Substitutions in a nanobody against a Rho termination factor N-terminal domain-containing protein

The target, a Rho termination factor N-terminal domain-containing protein from Hyphomicrobiales: MFRRFKRRFEYRNDDGQKVTIPRNWAGEVTEEVAALADAADATLRDRKKAAKADDGESKVKPLAKMTKDELIAEAGLRGITIDPSKTKDEIVSAIEAAASAAS

The starting nanobody, numbered sequentially like the target: QVQLVETGGGLVQPGGSLKLSCAASGSISSIFDIGWYRQAPGKQRELVATMDYYGDTDSEDSVKGRFTISRDNAKNTVYLQMNSLKPEDTAVYYCNALSIYYPFYEYWGQGTQVTVSS

Every structure and binding outcome here comes from computation rather than experiment.

Problem: What happens on changing phenylalanine 104 to glycine in the binder's CDR3?

Solution: The substitution is predicted to impair binding. The ring rests against the target's Thr20, Ile21, Pro22 and Trp25, and without it the model finds no reliable pose. Glycine probably leaves this largely nonpolar patch uncovered. The starting design remains the current lead.

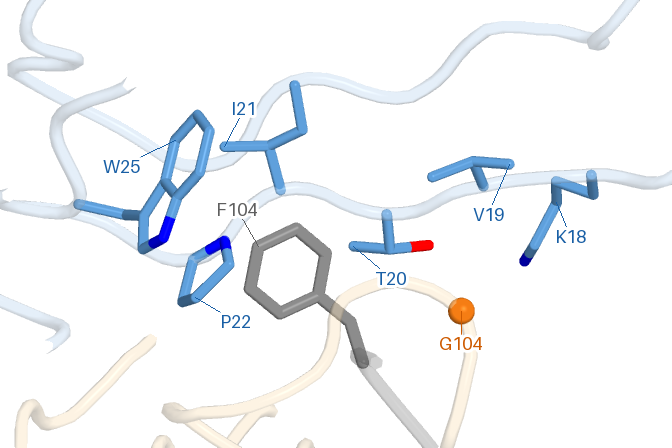
Phenylalanine 104 to glycine, laid onto the earlier pose by target residues Lys18 to Pro22 and Trp25, with the old side chain gray, the new orange and the target's residues blue. Dashes in these pictures mark polar contacts in a single prediction; the description keeps to bonds found in a majority of the models.

Problem: How does asparagine 96 to aspartate, in CDR3, fare?

Solution: It is computed to be neutral and is not kept. A hydrogen bond to the target's Arg8 becomes a salt bridge, and binder Glu106 also pairs with Arg8. However, binder Asp33 loses its hydrogen bond to the target's Arg23 backbone, which may offset the gains.

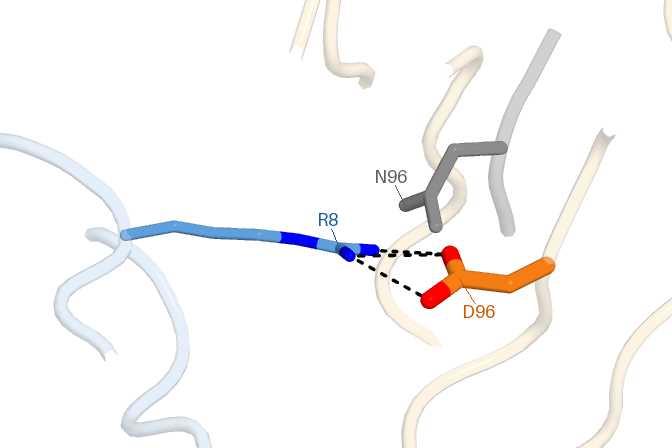
Asparagine 96 to aspartate, with target Arg8.

Problem: What does isoleucine 100 to valine do in CDR3?

Solution: It is predicted to improve binding, and this variant becomes the current lead. Isoleucine touches the target's Pro22, Ala73 and Leu77. Valine keeps only Ala73, which binder Tyr101 now also reaches. The shorter side chain may let the loop settle against the helix, though the contacts alone do not explain the gain.

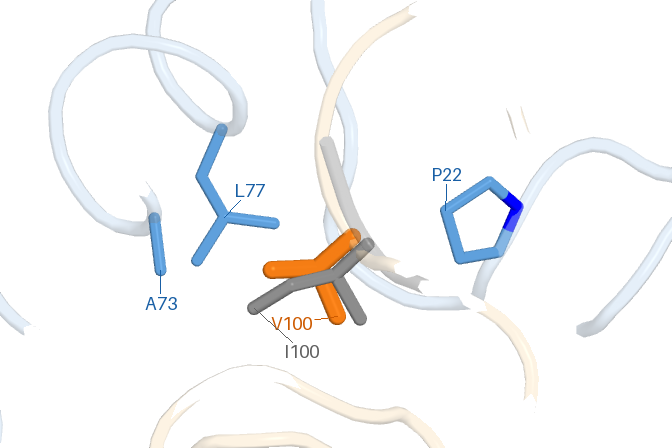
Isoleucine 100 to valine, with target Pro22, Ala73 and Leu77.

Problem: What follows from leucine 98 to glutamine, also in CDR3?

Solution: The calculation strongly disfavors it. Leucine nestles among the target's Arg8, Thr20 and Pro22, while the glutamine variant has no dependable placement. Burying a polar amide there is probably costly, and leucine stays.

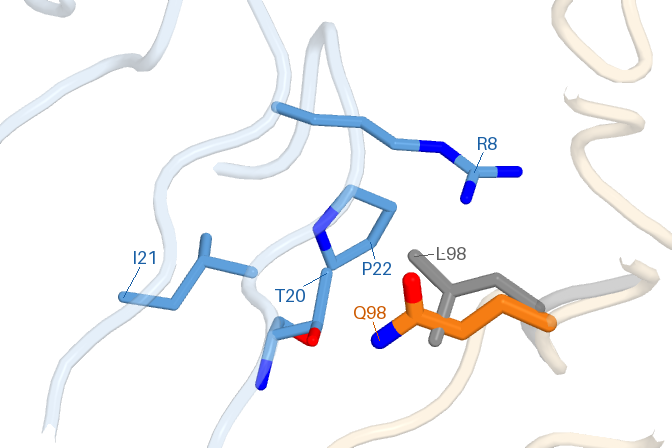
Leucine 98 to glutamine, laid onto the earlier pose by target Arg8, Thr20, Ile21 and Pro22.

Problem: How does aspartate 56 to histidine, in CDR2, compare with the current lead?

Solution: It is predicted to be harmless but no help, and is set aside. A backbone hydrogen bond with the target's Arg23 gives way to packing against that residue, while binder Tyr54 gains contact with target Asp55 and Ser58. The exchange appears roughly even.

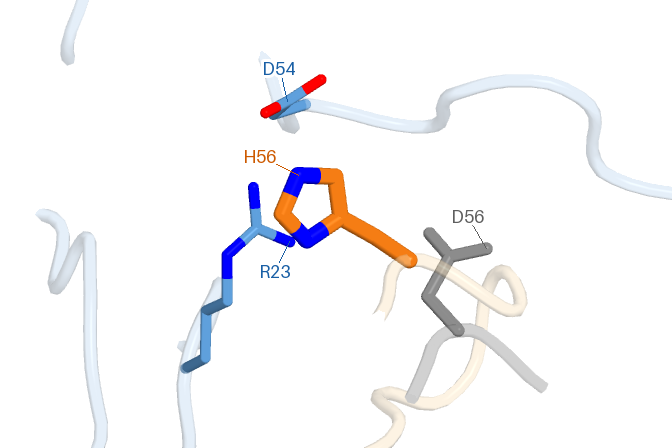
Aspartate 56 to histidine, with target Arg23 and Asp54.

Problem: What about aspartate 58 to proline, in CDR2?

Solution: This variant is more likely to bind, by the model, and becomes the current lead. Aspartate only grazes the target's Arg23, whereas proline lies against it. Binder Leu47 loses contact with target Arg8, and binder Tyr54 loses target Val60 and its hydrogen bond to Glu74. Proline's packing and stiffer backbone may outweigh these losses.

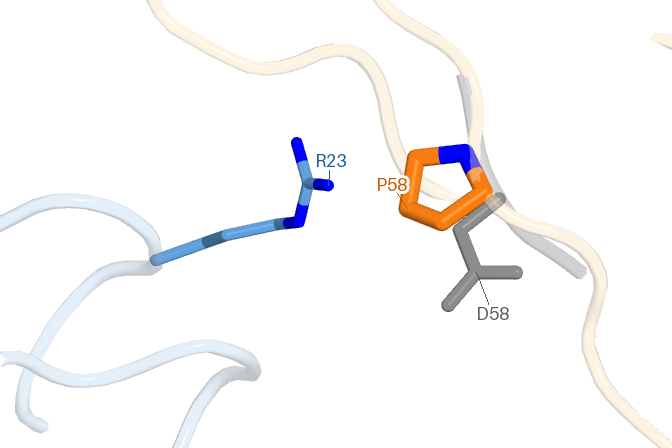
Aspartate 58 to proline beside target Arg23, with the old binder laid onto the new pose.

Problem: What is the effect of aspartate 52 to asparagine, in CDR2?

Solution: It is computed to be highly unfavorable and is dropped. Aspartate forms a salt bridge with the target's Arg23 and a hydrogen bond with Asn24. Asparagine has nearly the same shape yet yields no trustworthy pose, suggesting that the charge matters.

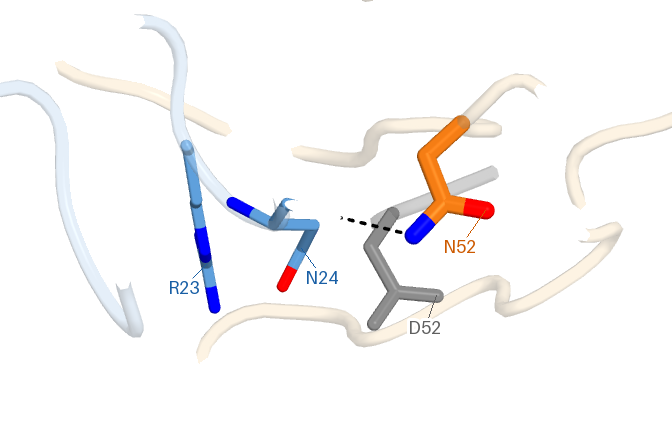
Aspartate 52 to asparagine, with target Arg23 and Asn24.

Problem: How does phenylalanine 104 to serine fare in CDR3?

Solution: Serine is predicted to impair binding severely, so phenylalanine stays. As with glycine, the model cannot place the binder with confidence. Neither small residue seems able to replace the ring over the target's Thr20, Ile21, Pro22 and Trp25.

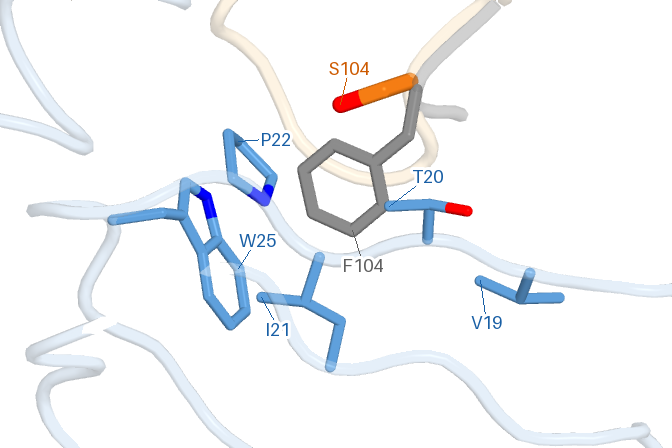
Phenylalanine 104 to serine, laid onto the earlier pose by target Val19 to Pro22 and Trp25.

Problem: Back in CDR2, what does aspartate 52 to serine do?

Solution: The variant is far less likely to bind, by the model, and is discarded. No convincing pose emerges. A hydroxyl can form hydrogen bonds, but it is short and cannot supply the salt bridge to the target's Arg23.

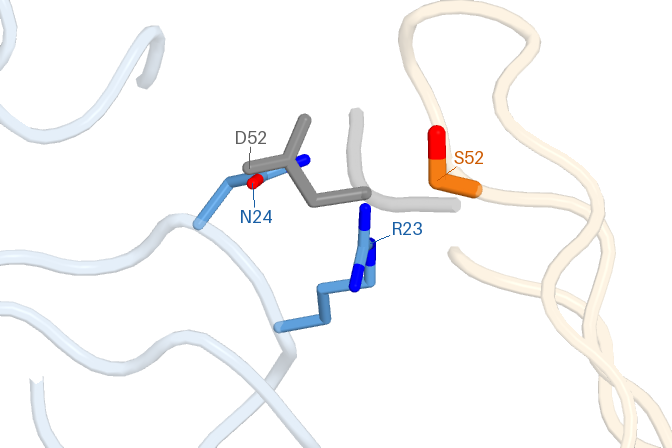
Aspartate 52 to serine, with target Arg23 and Asn24.

Problem: What comes of valine 100 to proline, in CDR3?

Solution: It is predicted to be harmful, and valine stays. Valine sits against the target's Ala73, while proline merely brushes Pro22 and Trp25. Binder Asp33 gains contact with target Pro22, and binder Tyr101 with target Gly76, but these apparently cannot replace a direct hold on the helix.

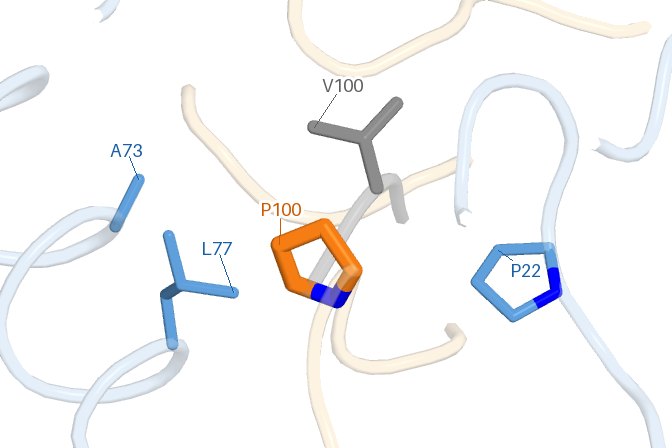
Valine 100 to proline, with target Pro22, Ala73 and Leu77.

Problem: How does the model judge threonine 50 to histidine, in CDR2?

Solution: The calculation disfavors it, leaving the current lead unchanged. Threonine hardly reaches the target's Arg8. Histidine presses against both Arg8 and Arg23, and binder Ile31 gains contact with target Ala73. Added contact does not explain the decline, though the ring may crowd the arginines.

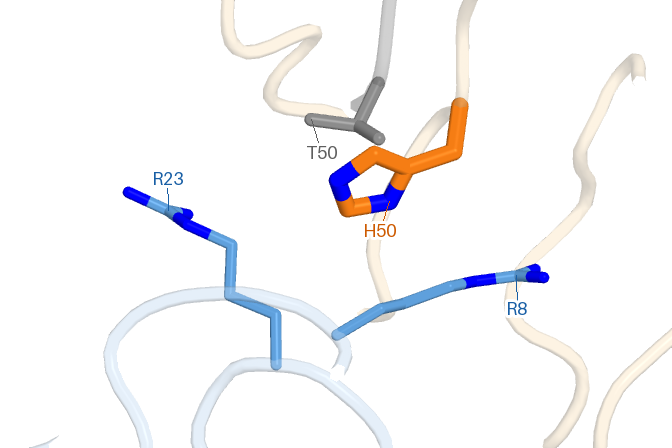
Threonine 50 to histidine, with target Arg8 and Arg23.

Problem: What happens with aspartate 52 to phenylalanine, in CDR2?

Solution: It is predicted to be very harmful and is not kept. The ring offers no polar partner to the target's Arg23 or Asn24, and no reliable pose results. Amide, hydroxyl and aromatic replacements all lack the negative charge, the likeliest common cause.

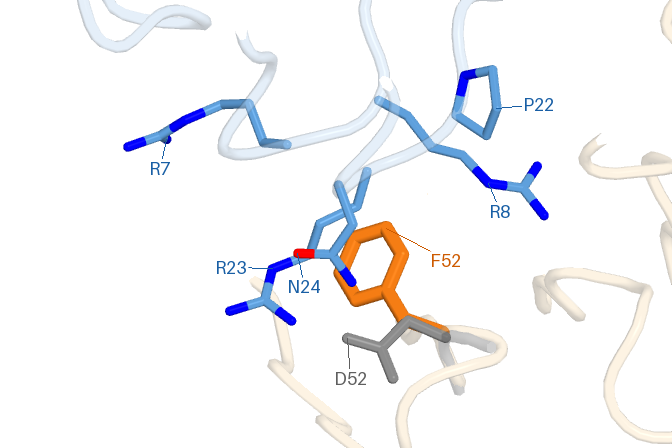
Aspartate 52 to phenylalanine, laid onto the earlier pose by target Arg7, Arg8, Pro22, Arg23 and Asn24.

Problem: And threonine 50 to arginine, in the same loop?

Solution: Arginine is computed to be strongly unfavorable, so threonine stays. Where threonine lightly touches the target's Arg8, this variant finds no credible arrangement. Bulk may hurt, as with histidine, and a positive charge beside the target's arginines probably adds repulsion.

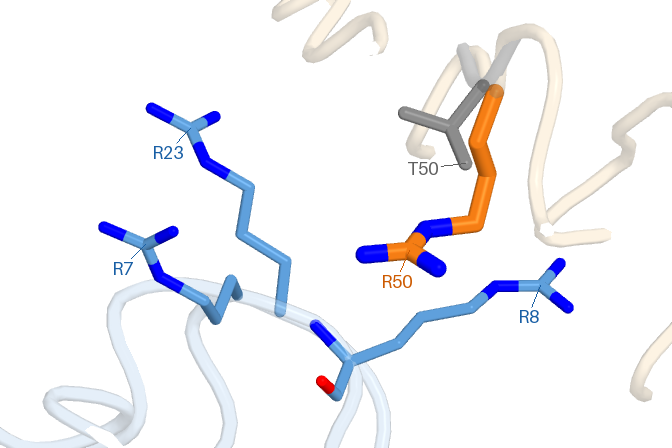
Threonine 50 to arginine, laid onto the earlier pose by target Arg7, Arg8 and Arg23.

Problem: What does tyrosine 53 to lysine do in CDR2?

Solution: It is predicted to impair binding greatly and is dropped. Tyrosine hydrogen bonds to the target's Glu74 and leans on Leu77. Lysine could in principle pair with the glutamate, but the pose becomes uncertain, suggesting that nonpolar packing matters more here.

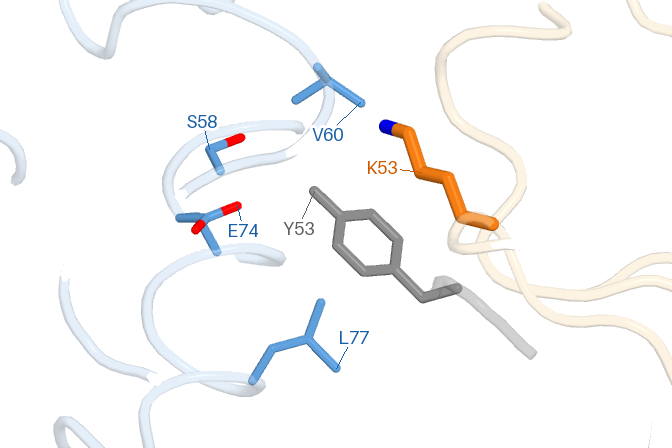
Tyrosine 53 to lysine, laid onto the earlier pose by target Ser58, Val60, Glu74 and Leu77.

Problem: How does tyrosine 54 to asparagine, also in CDR2, fare?

Solution: The variant is less likely to bind, by the model, and tyrosine stays. The ring lies against the target's Asn24 and Lys59, whereas asparagine only skims Lys59. The pose shifts, separating binder Tyr53 from target Leu77, and binder Val100 and Tyr101 from target Ala73. The ring may brace the wider interface.

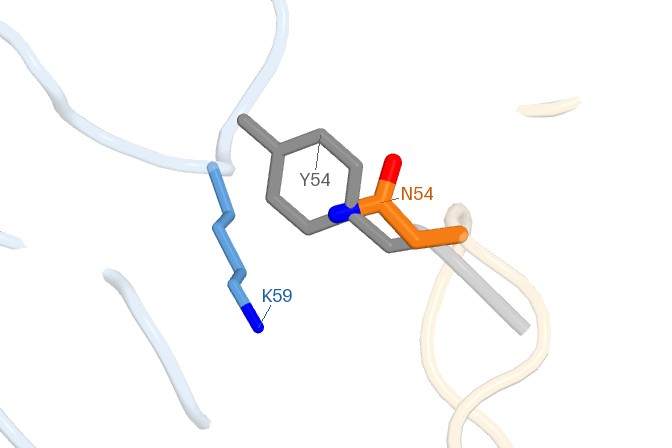
Tyrosine 54 to asparagine beside target Lys59, with the old binder laid onto the new pose.

Problem: What is the effect of serine 30 to threonine, in CDR1?

Solution: It is computed to be neutral and is not adopted. Serine has only faint contact with the target's Val60 and Glu70, and threonine makes no consistent contact, so little seems to be lost.

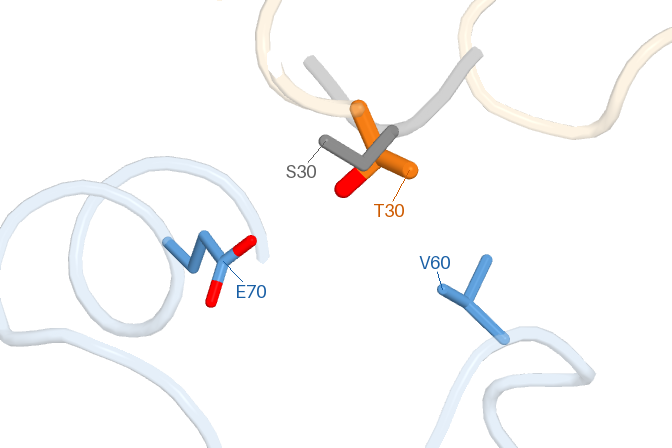
Serine 30 to threonine, with target Val60 and Glu70.

Problem: What follows from tyrosine 53 to isoleucine, in CDR2?

Solution: The calculation favors it, making this variant the current lead. Isoleucine gives up the hydrogen bond to the target's Glu74 but fits against both Ala73 and Leu77. Binder Tyr54 regains target Val60 and its bond to Glu74, and binder Leu47 returns to target Arg8, although binder Tyr101 leaves target Ala73. A compact hydrophobic group seems to suit this helix face.

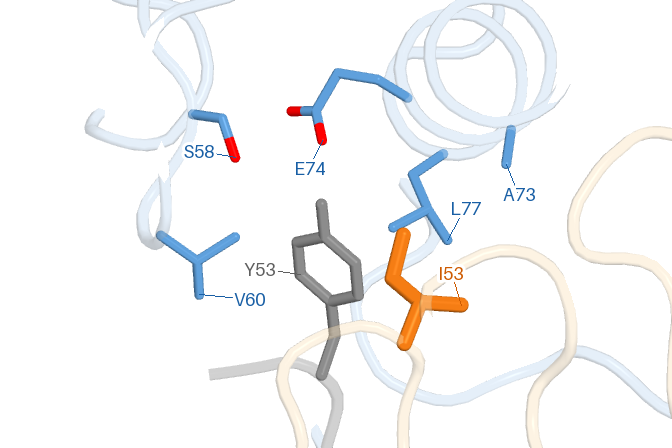
Tyrosine 53 to isoleucine, with target Ser58, Val60, Ala73, Glu74 and Leu77.

Problem: How does serine 30 to tyrosine fare in CDR1?

Solution: It is predicted to be harmful, so serine stays. Serine now touches the target's Glu70, and tyrosine adds Val60 and Lys61. However, binder Val100 loses a backbone hydrogen bond with target Leu77, and binder Tyr101 loses target Gly76. The large ring may nudge CDR3 away from the helix.

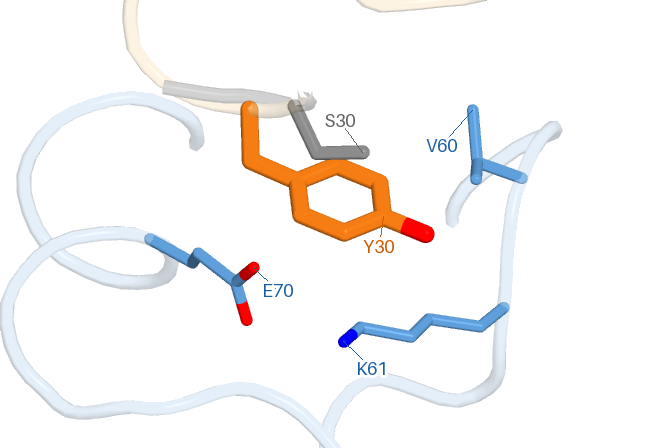
Serine 30 to tyrosine, with target Val60, Lys61 and Glu70.

The best design carries isoleucine 100 to valine, aspartate 58 to proline and tyrosine 53 to isoleucine: QVQLVETGGGLVQPGGSLKLSCAASGSISSIFDIGWYRQAPGKQRELVATMDIYGDTPSEDSVKGRFTISRDNAKNTVYLQMNSLKPEDTAVYYCNALSVYYPFYEYWGQGTQVTVSS

It is predicted to bind far better than the starting design, with moderate confidence in the modelled interface.

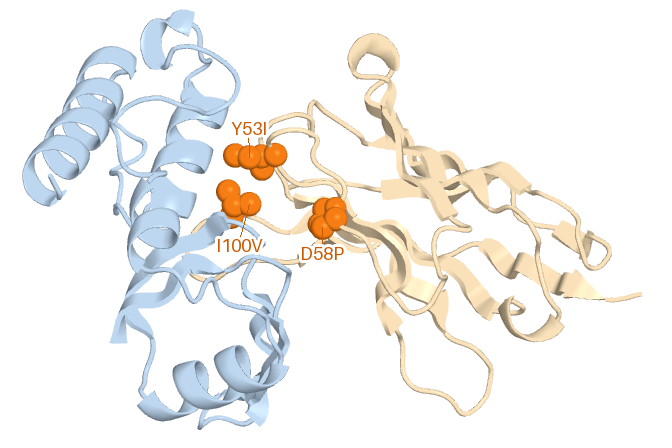
The final complex, with the target pale blue, the binder pale orange and side chains that differ from the start as orange spheres.

The predictions favor a binder that meets the target's arginines with acidic and polar groups. Binder Asp52 pairs with Arg23 and tolerates none of the replacements tried, while binder Asp33, Tyr37 and Asn96 engage Arg8. Binder Pro58 adds packing against Arg23, and binder Glu106 pairs with target Lys18. The target's patch around Thr20, Pro22 and Trp25 calls for substantial hydrophobic side chains, supplied by binder Leu98 and Phe104. Its helix face at Ala73 and Leu77 suits compact, branched ones, binder Ile53 and Val100, with an aromatic ring alongside at binder position 54.

The predictions argue against removing the charge at binder position 52, placing small or polar residues at 54, 98 or 104, and using lysine at 53 or proline at 100. They also favor keeping binder positions 30 and 50 small, since larger side chains there fare worse even when they touch more of the target.